An antibody Fv against ribosomal protein bS6

The starting design is an antibody Fv that sits across a few strands and an adjoining loop of the small ribosomal subunit protein bS6 from Caminibacter mediatlanticus. All structures and binding effects here come from computation, and none is an experimental measurement.

Target: MSLRHYETMVIVKPTLTDEEKEAIIDNIKKVISDFKGEVVAVDNIGVRELAYPIEKFERGHYYIIYYKAPAEAVIELERQLRYNEEVLRFMTVKYETKKDIKRWEEMAKNV

Starting design: VH: EVQLVESGGGLVQPGGSLRLSCAASGFSLSFYAIHWVRQAPGKGLEWVASINSGDDYTYYADSVKGRFTISADTSKNTAYLQMNSLRAEDTAVYYCARELYMGFATFAYWGQGTLVTVSS VL: DIQMTQSPSSLSASVGDRVTITCRASQSIYSNLAWYQQKPGKAPKLLIYSASTLQSGVPSRFSGSRSGTDFTLTISSLQPEDFATYYCQQARRFPLTFGQGTKVEIK

Binder residues carry H: or L: for the heavy or light chain, and target residues have no prefix. Numbering is sequential along each chain and follows no antibody scheme.

CDR-H3 reaches onto the strands, with H:Y101 against M9 and I64, H:M102 against I54 and R89, and H:F104 against R48. H:G103 hydrogen-bonds through its backbone to A51 and Y52 in the target loop. Y52 is also surrounded by H:A33, H:N52, H:Y59, H:E99 and L:F94. Farther out, H:F31 and H:Y32 rest on M91, and salt bridges join H:D55 to R89 and L:R92 to E49. Each mutant is made from, and compared with, the best design so far, which we call the parent.

1. The first swap is Y to D at position H:101, and predicted affinity falls. The tyrosine lies on M9 and I64, a hydrophobic patch on the strands, whereas the aspartate mutant has no reliable modelled pose. A short, charged side chain is probably a poor substitute for a ring on this surface. The starting design stays the parent.

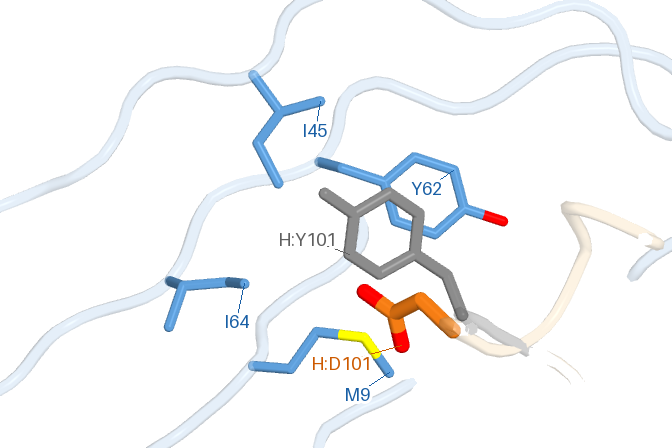
Y to D at H:101, laid onto the parent's pose near M9, I45, Y62 and I64, with the old side chain gray, the new one orange and target residues blue. In every panel, a dashed line is a polar contact in that particular model; the description keeps to bonds found in a majority of the models.

2. With A to M at position L:91, predicted affinity decreases. The CDR-L3 alanine only grazes the target's A51, and the mutant cannot be placed with confidence. Methionine may need more room than is available, though the contacts do not establish that. Alanine is kept.

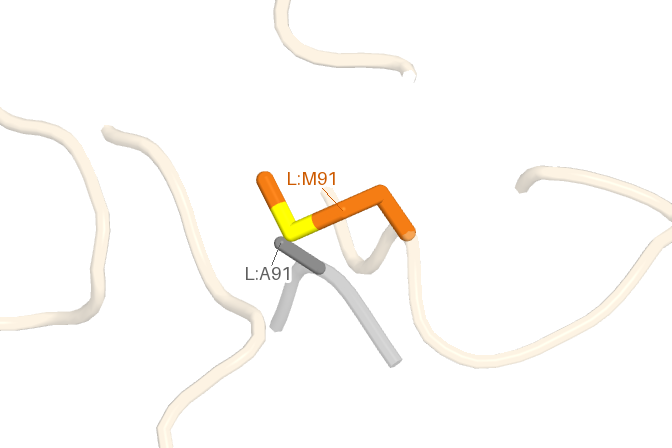
A to M at L:91, with no target residue near enough to be drawn.

3. Swapping F to N at position H:31 lowers predicted affinity. Phenylalanine in CDR-H1 rests against M91, a favorable pairing of an aromatic ring with a sulfur-containing side chain. With asparagine the pose becomes uncertain, which suggests that this nonpolar contact helps seat the Fv. The parent is unchanged.

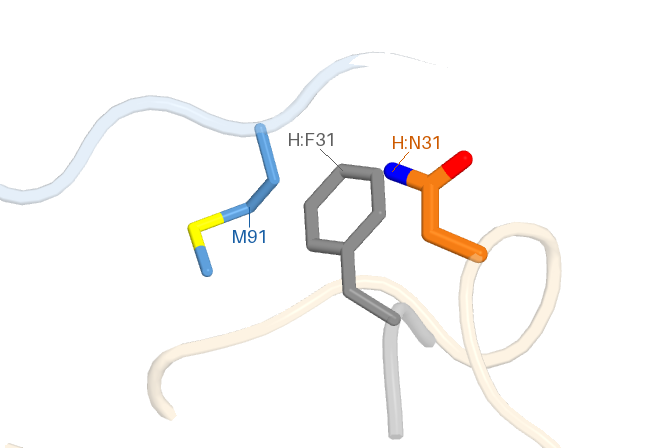
F to N at H:31, beside M91.

4. Next comes M to P at position H:102, and predicted affinity rises. Methionine leans on I54 and R89, while proline touches M9 instead and keeps the backbone hydrogen bond to Y62. The ring may steady CDR-H3 while still offering a nonpolar surface, but the contacts alone do not explain the gain. This mutant becomes the parent.

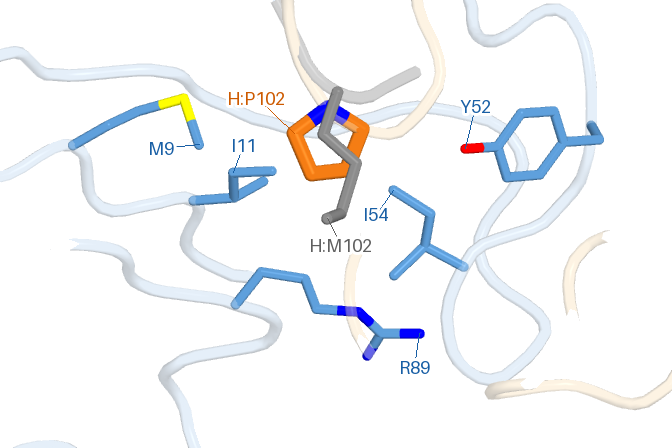
M to P at H:102, among M9, I11, Y52, I54 and R89.

5. This mutant combines D to N at position H:56, P to F at position H:102 and F to M at position H:104, and its predicted affinity falls. Neither residue at H:56 makes a lasting target contact. H:F102 trades proline's contact with M9 for I11, Y52, I54 and R89, and H:M104 meets R48 and Y62 as phenylalanine does. The larger ring might crowd H:102, or the lost ring might weaken H:104, but the effects cannot be separated. None of the swaps is kept.

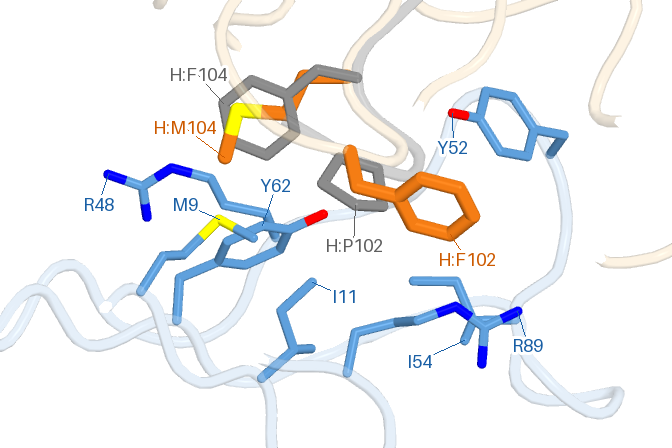
P to F at H:102 and F to M at H:104, with M9, I11, R48, Y52, I54, Y62 and R89.

6. Predicted affinity decreases with Y to F at position H:101. Tyrosine in this parent covers M9, Y62 and I64, and phenylalanine retains those contacts and adds I45. The packing therefore does not account for the loss. The missing hydroxyl presumably matters, although no hydrogen bond from it to the target is evident. Tyrosine stays.

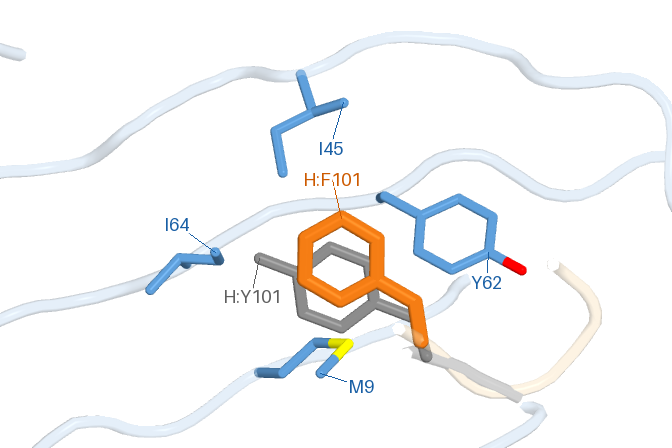
Y to F at H:101, against M9, I45, Y62 and I64.

7. For G to K at position H:103, predicted affinity falls sharply. Glycine brings the CDR-H3 main chain close enough to hydrogen-bond with the backbone of A51 and with Y52. The lysine mutant has no dependable pose, probably because a long side chain obstructs that close approach. The parent keeps its glycine.

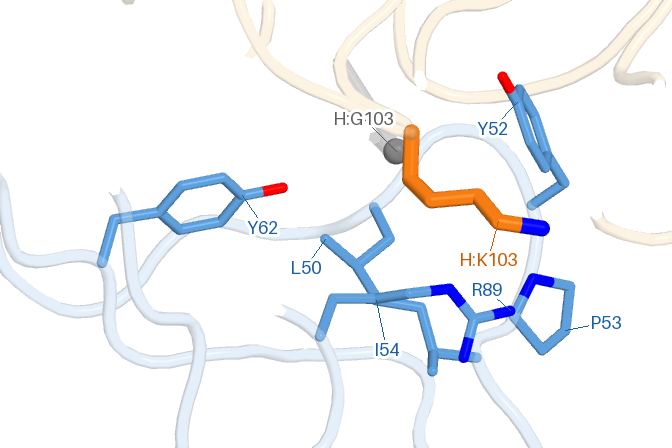
G to K at H:103, near L50, Y52, P53, I54, Y62 and R89.

8. The swap Y to I at position H:57 leaves predicted affinity about level. The CDR-H2 tyrosine rests on P53, while isoleucine finds no consistent partner, and the salt bridge from H:D55 to R89 disappears too. These contacts seem to contribute little in this parent, or their loss is offset in some unseen way. The swap is not carried forward.

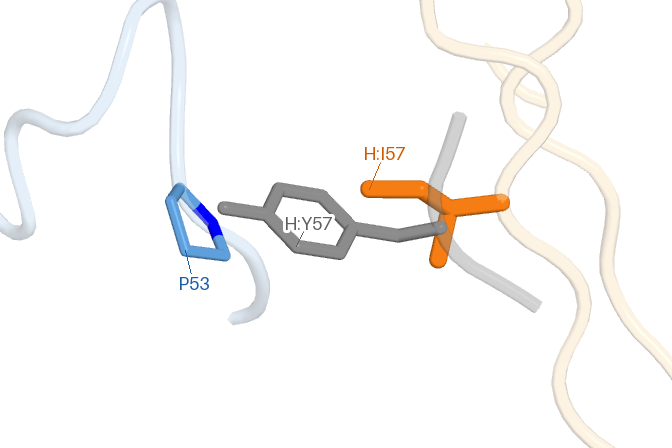
Y to I at H:57, next to P53.

9. When we go from P to L at position H:102, predicted affinity increases. Leucine gives up M9 and reaches Y52, I54 and R89, with the backbone bond to Y62 intact. Elsewhere, H:F104 gains a backbone hydrogen bond to R48 and L:N32 settles against the same arginine, although H:D55 now lies near the like-charged E55. Since the original methionine also reached I54 and R89, leucine's branched shape or the closer fit around R48 may be what counts. The leucine mutant is the new parent.

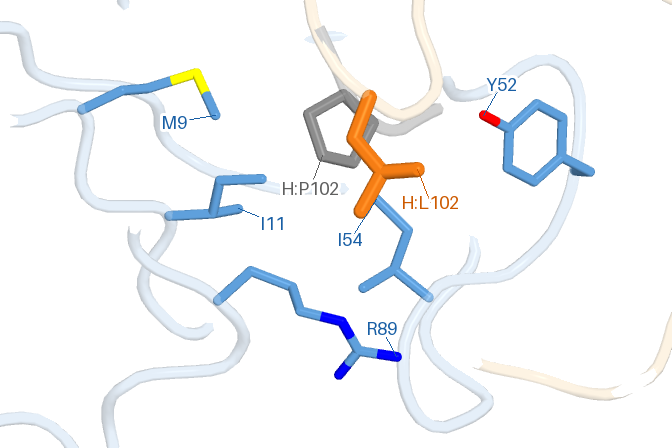
P to L at H:102, among M9, I11, Y52, I54 and R89.

10. Changing Y to L at position H:101 makes predicted affinity fall. Tyrosine now spans M9, I45, Y62 and I64, but leucine reaches only Y62. The backbone bond from H:F104 to R48 and the contact of L:N32 with R48 are lost, and H:D55 no longer lies close to E55. Hydrophobicity alone appears insufficient for this broad patch, and the parent stands.

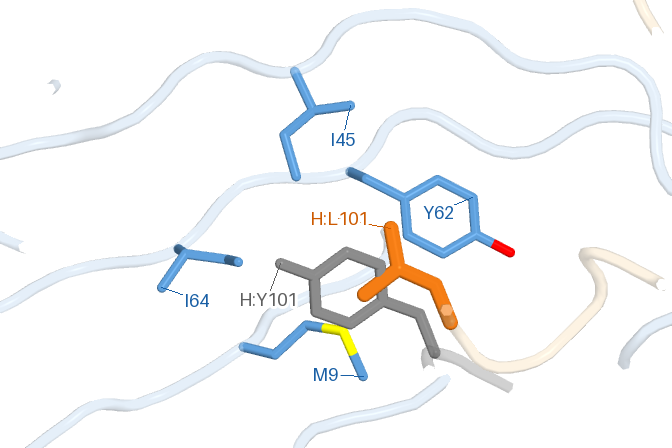
Y to L at H:101, facing M9, I45, Y62 and I64.

11. With G to N at position H:103, there is a large decrease in predicted affinity. In place of glycine's backbone bonds to A51 and Y52, we again get an unreliable pose. Asparagine is shorter than lysine, uncharged and able to adopt some of glycine's unusual backbone angles, so the likely problem is a lack of room for a side chain. Glycine is retained.

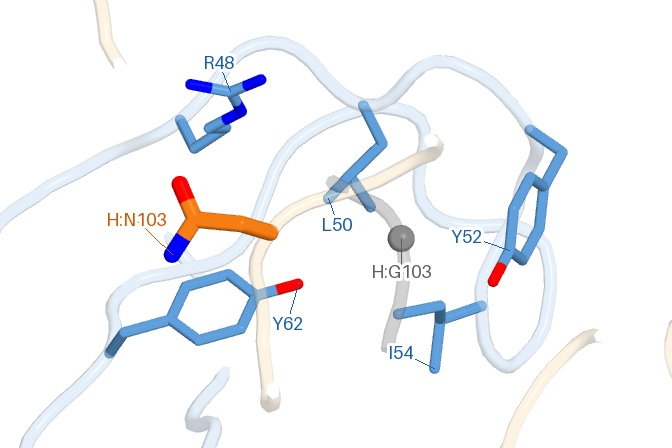
G to N at H:103, laid onto the parent's pose near R48, L50, Y52, I54 and Y62.

12. Here the swap is G to H at position H:54, and predicted affinity decreases. Glycine scarcely reaches R89, whereas histidine lies against it and forms a hydrogen bond. Across the interface, however, R48 loses its hydrogen bonds to the H:F104 backbone and L:S50, along with its contact with L:N32. The local gain may come at the cost of a shift in how the Fv sits. The swap is dropped.

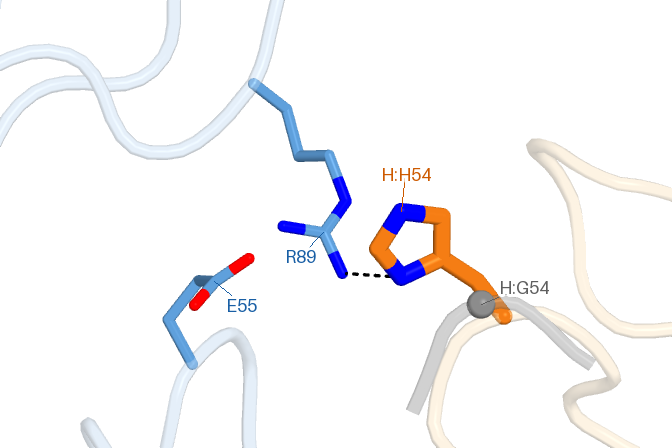
G to H at H:54, beside E55 and R89.

13. Predicted affinity falls steeply on swapping Y to S at position H:101. The ring that covers M9, I45, Y62 and I64 is gone, and no trustworthy pose emerges. Serine has a hydroxyl, but is presumably much too small to cover the patch or place that group where tyrosine does. The parent remains as it is.

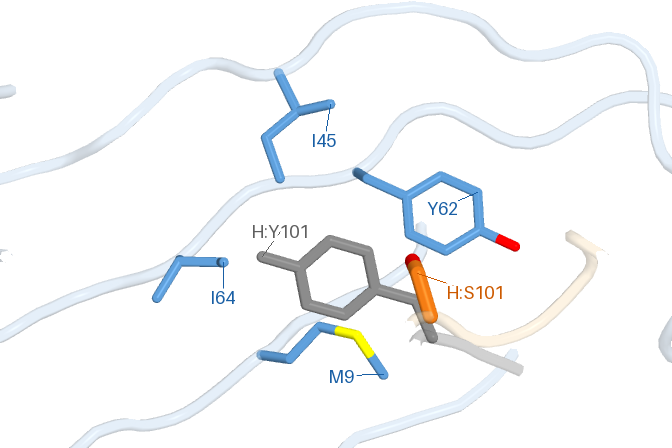
S in place of Y at H:101, laid onto the parent's pose near M9, I45, Y62 and I64.

14. The swap Y to F at position H:101 returns, now with leucine at H:102, and predicted affinity decreases greatly. Phenylalanine holds M9 and I64 but lets go of I45 and Y62. As with leucine at H:101, R48 loses the H:F104 backbone bond and the L:N32 contact, and H:D55 parts from E55. Phenylalanine trails tyrosine in both parents, suggesting that the hydroxyl helps position the ring or the loop. Tyrosine is kept.

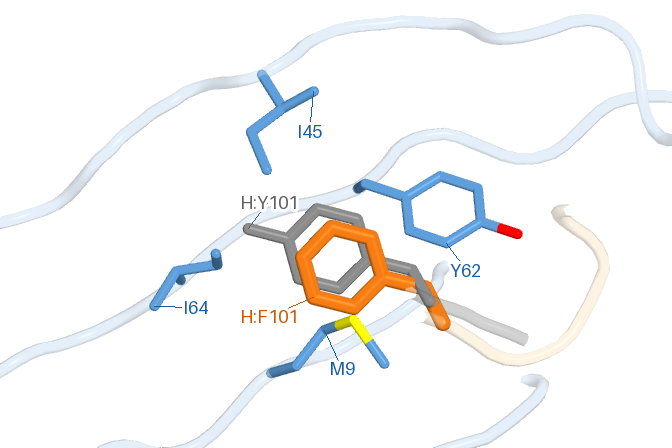
Y to F at H:101, with M9, I45, Y62 and I64.

15. Swapping F to E at position H:104 brings a large fall in predicted affinity. Phenylalanine lies against R48 and Y62, and its backbone bonds to R48. Glutamate could in principle pair with the arginine, yet the mutant cannot be positioned reliably. The site seems to favor a broad nonpolar face over a complementary charge, and the parent is unchanged.

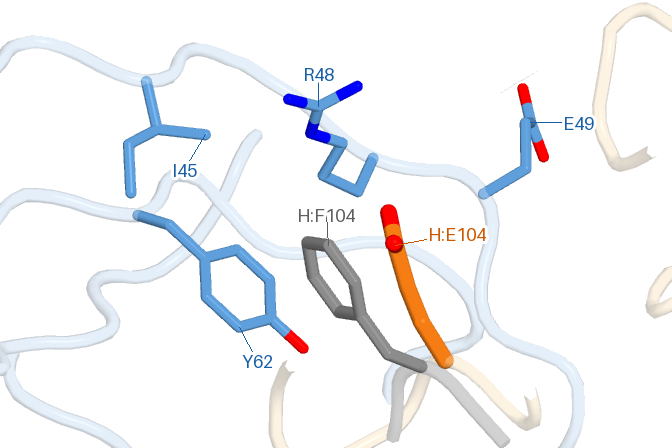
F to E at H:104, near I45, R48, E49 and Y62.

16. With F to W at position H:104, predicted affinity rises strongly. Tryptophan preserves the contacts with R48 and Y62 and the backbone bond to R48, and it extends to I45. The larger ring probably buries more nonpolar surface, and indole is also a good partner for an arginine side chain. This mutant takes over as parent.

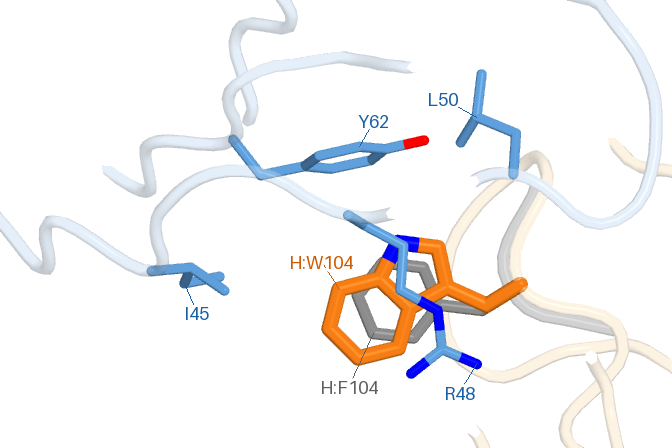
F to W at H:104, among I45, R48, L50 and Y62.

17. Together, N to V at position H:52, G to F at position H:54 and L to P at position H:102 increase predicted affinity. Valine touches Y52, as asparagine does. H:F54 lies on both Y52 and R89, where glycine only brushes R89. Proline withdraws from Y52, I54 and R89, keeps I11 and the backbone bond to Y62, and regains M9. H:F54 may take over part of leucine's role, which could explain why proline works here after trailing leucine earlier, but no swap can be credited alone. All are carried forward.

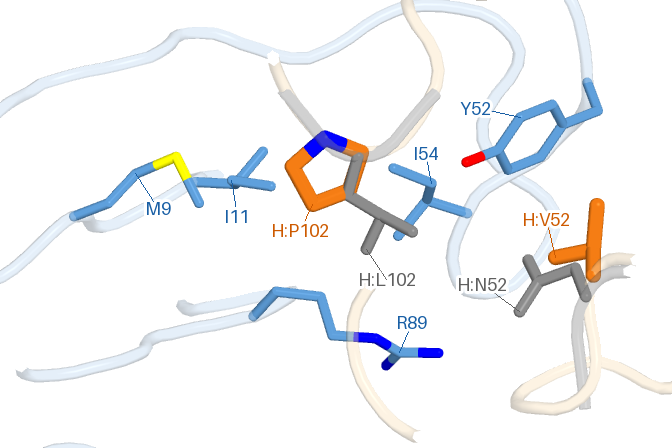
L to P at H:102 and N to V at H:52, with M9, I11, Y52, I54 and R89.

This last mutant is the best design overall, with a confidently modelled interface and a predicted affinity far above that of the start. It differs from the starting design by H:V52, H:F54, H:P102 and H:W104, and its light chain is unchanged.

Final design: VH: EVQLVESGGGLVQPGGSLRLSCAASGFSLSFYAIHWVRQAPGKGLEWVASIVSFDDYTYYADSVKGRFTISADTSKNTAYLQMNSLRAEDTAVYYCARELYPGWATFAYWGQGTLVTVSS VL: DIQMTQSPSSLSASVGDRVTITCRASQSIYSNLAWYQQKPGKAPKLLIYSASTLQSGVPSRFSGSRSGTDFTLTISSLQPEDFATYYCQQARRFPLTFGQGTKVEIK

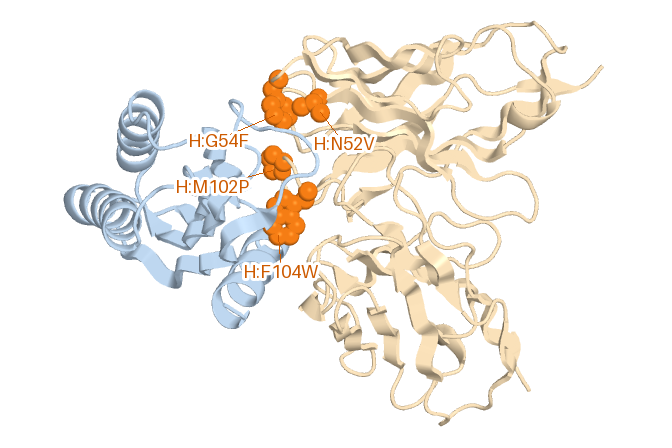
The final complex, with the target pale blue, the binder pale orange and the side chains that differ from the start as orange spheres.

The predictions favor a binder that lays large aromatic side chains on this target's strands and brings bare backbone up to its loop. That means tyrosine at H:101 over M9, I45, Y62 and I64, glycine at H:103 against A51 and Y52, and tryptophan at H:104 against I45, R48 and Y62. H:102 suits leucine or proline, with the choice apparently depending on its neighbors. H:V52 and H:F54 provide nonpolar company for Y52, though they are supported only in combination with H:P102. At the edges, phenylalanine is favored over asparagine at H:31, on M91, and alanine over methionine at L:91, while H:57 appears more tolerant.

The predictions argue against replacing H:Y101, even with phenylalanine, adding a side chain at H:103, or putting an acidic residue at H:104. They also caution against gaining a hydrogen bond to R89 at the expense of the contacts around R48, whose loss repeatedly accompanies lower predicted affinity.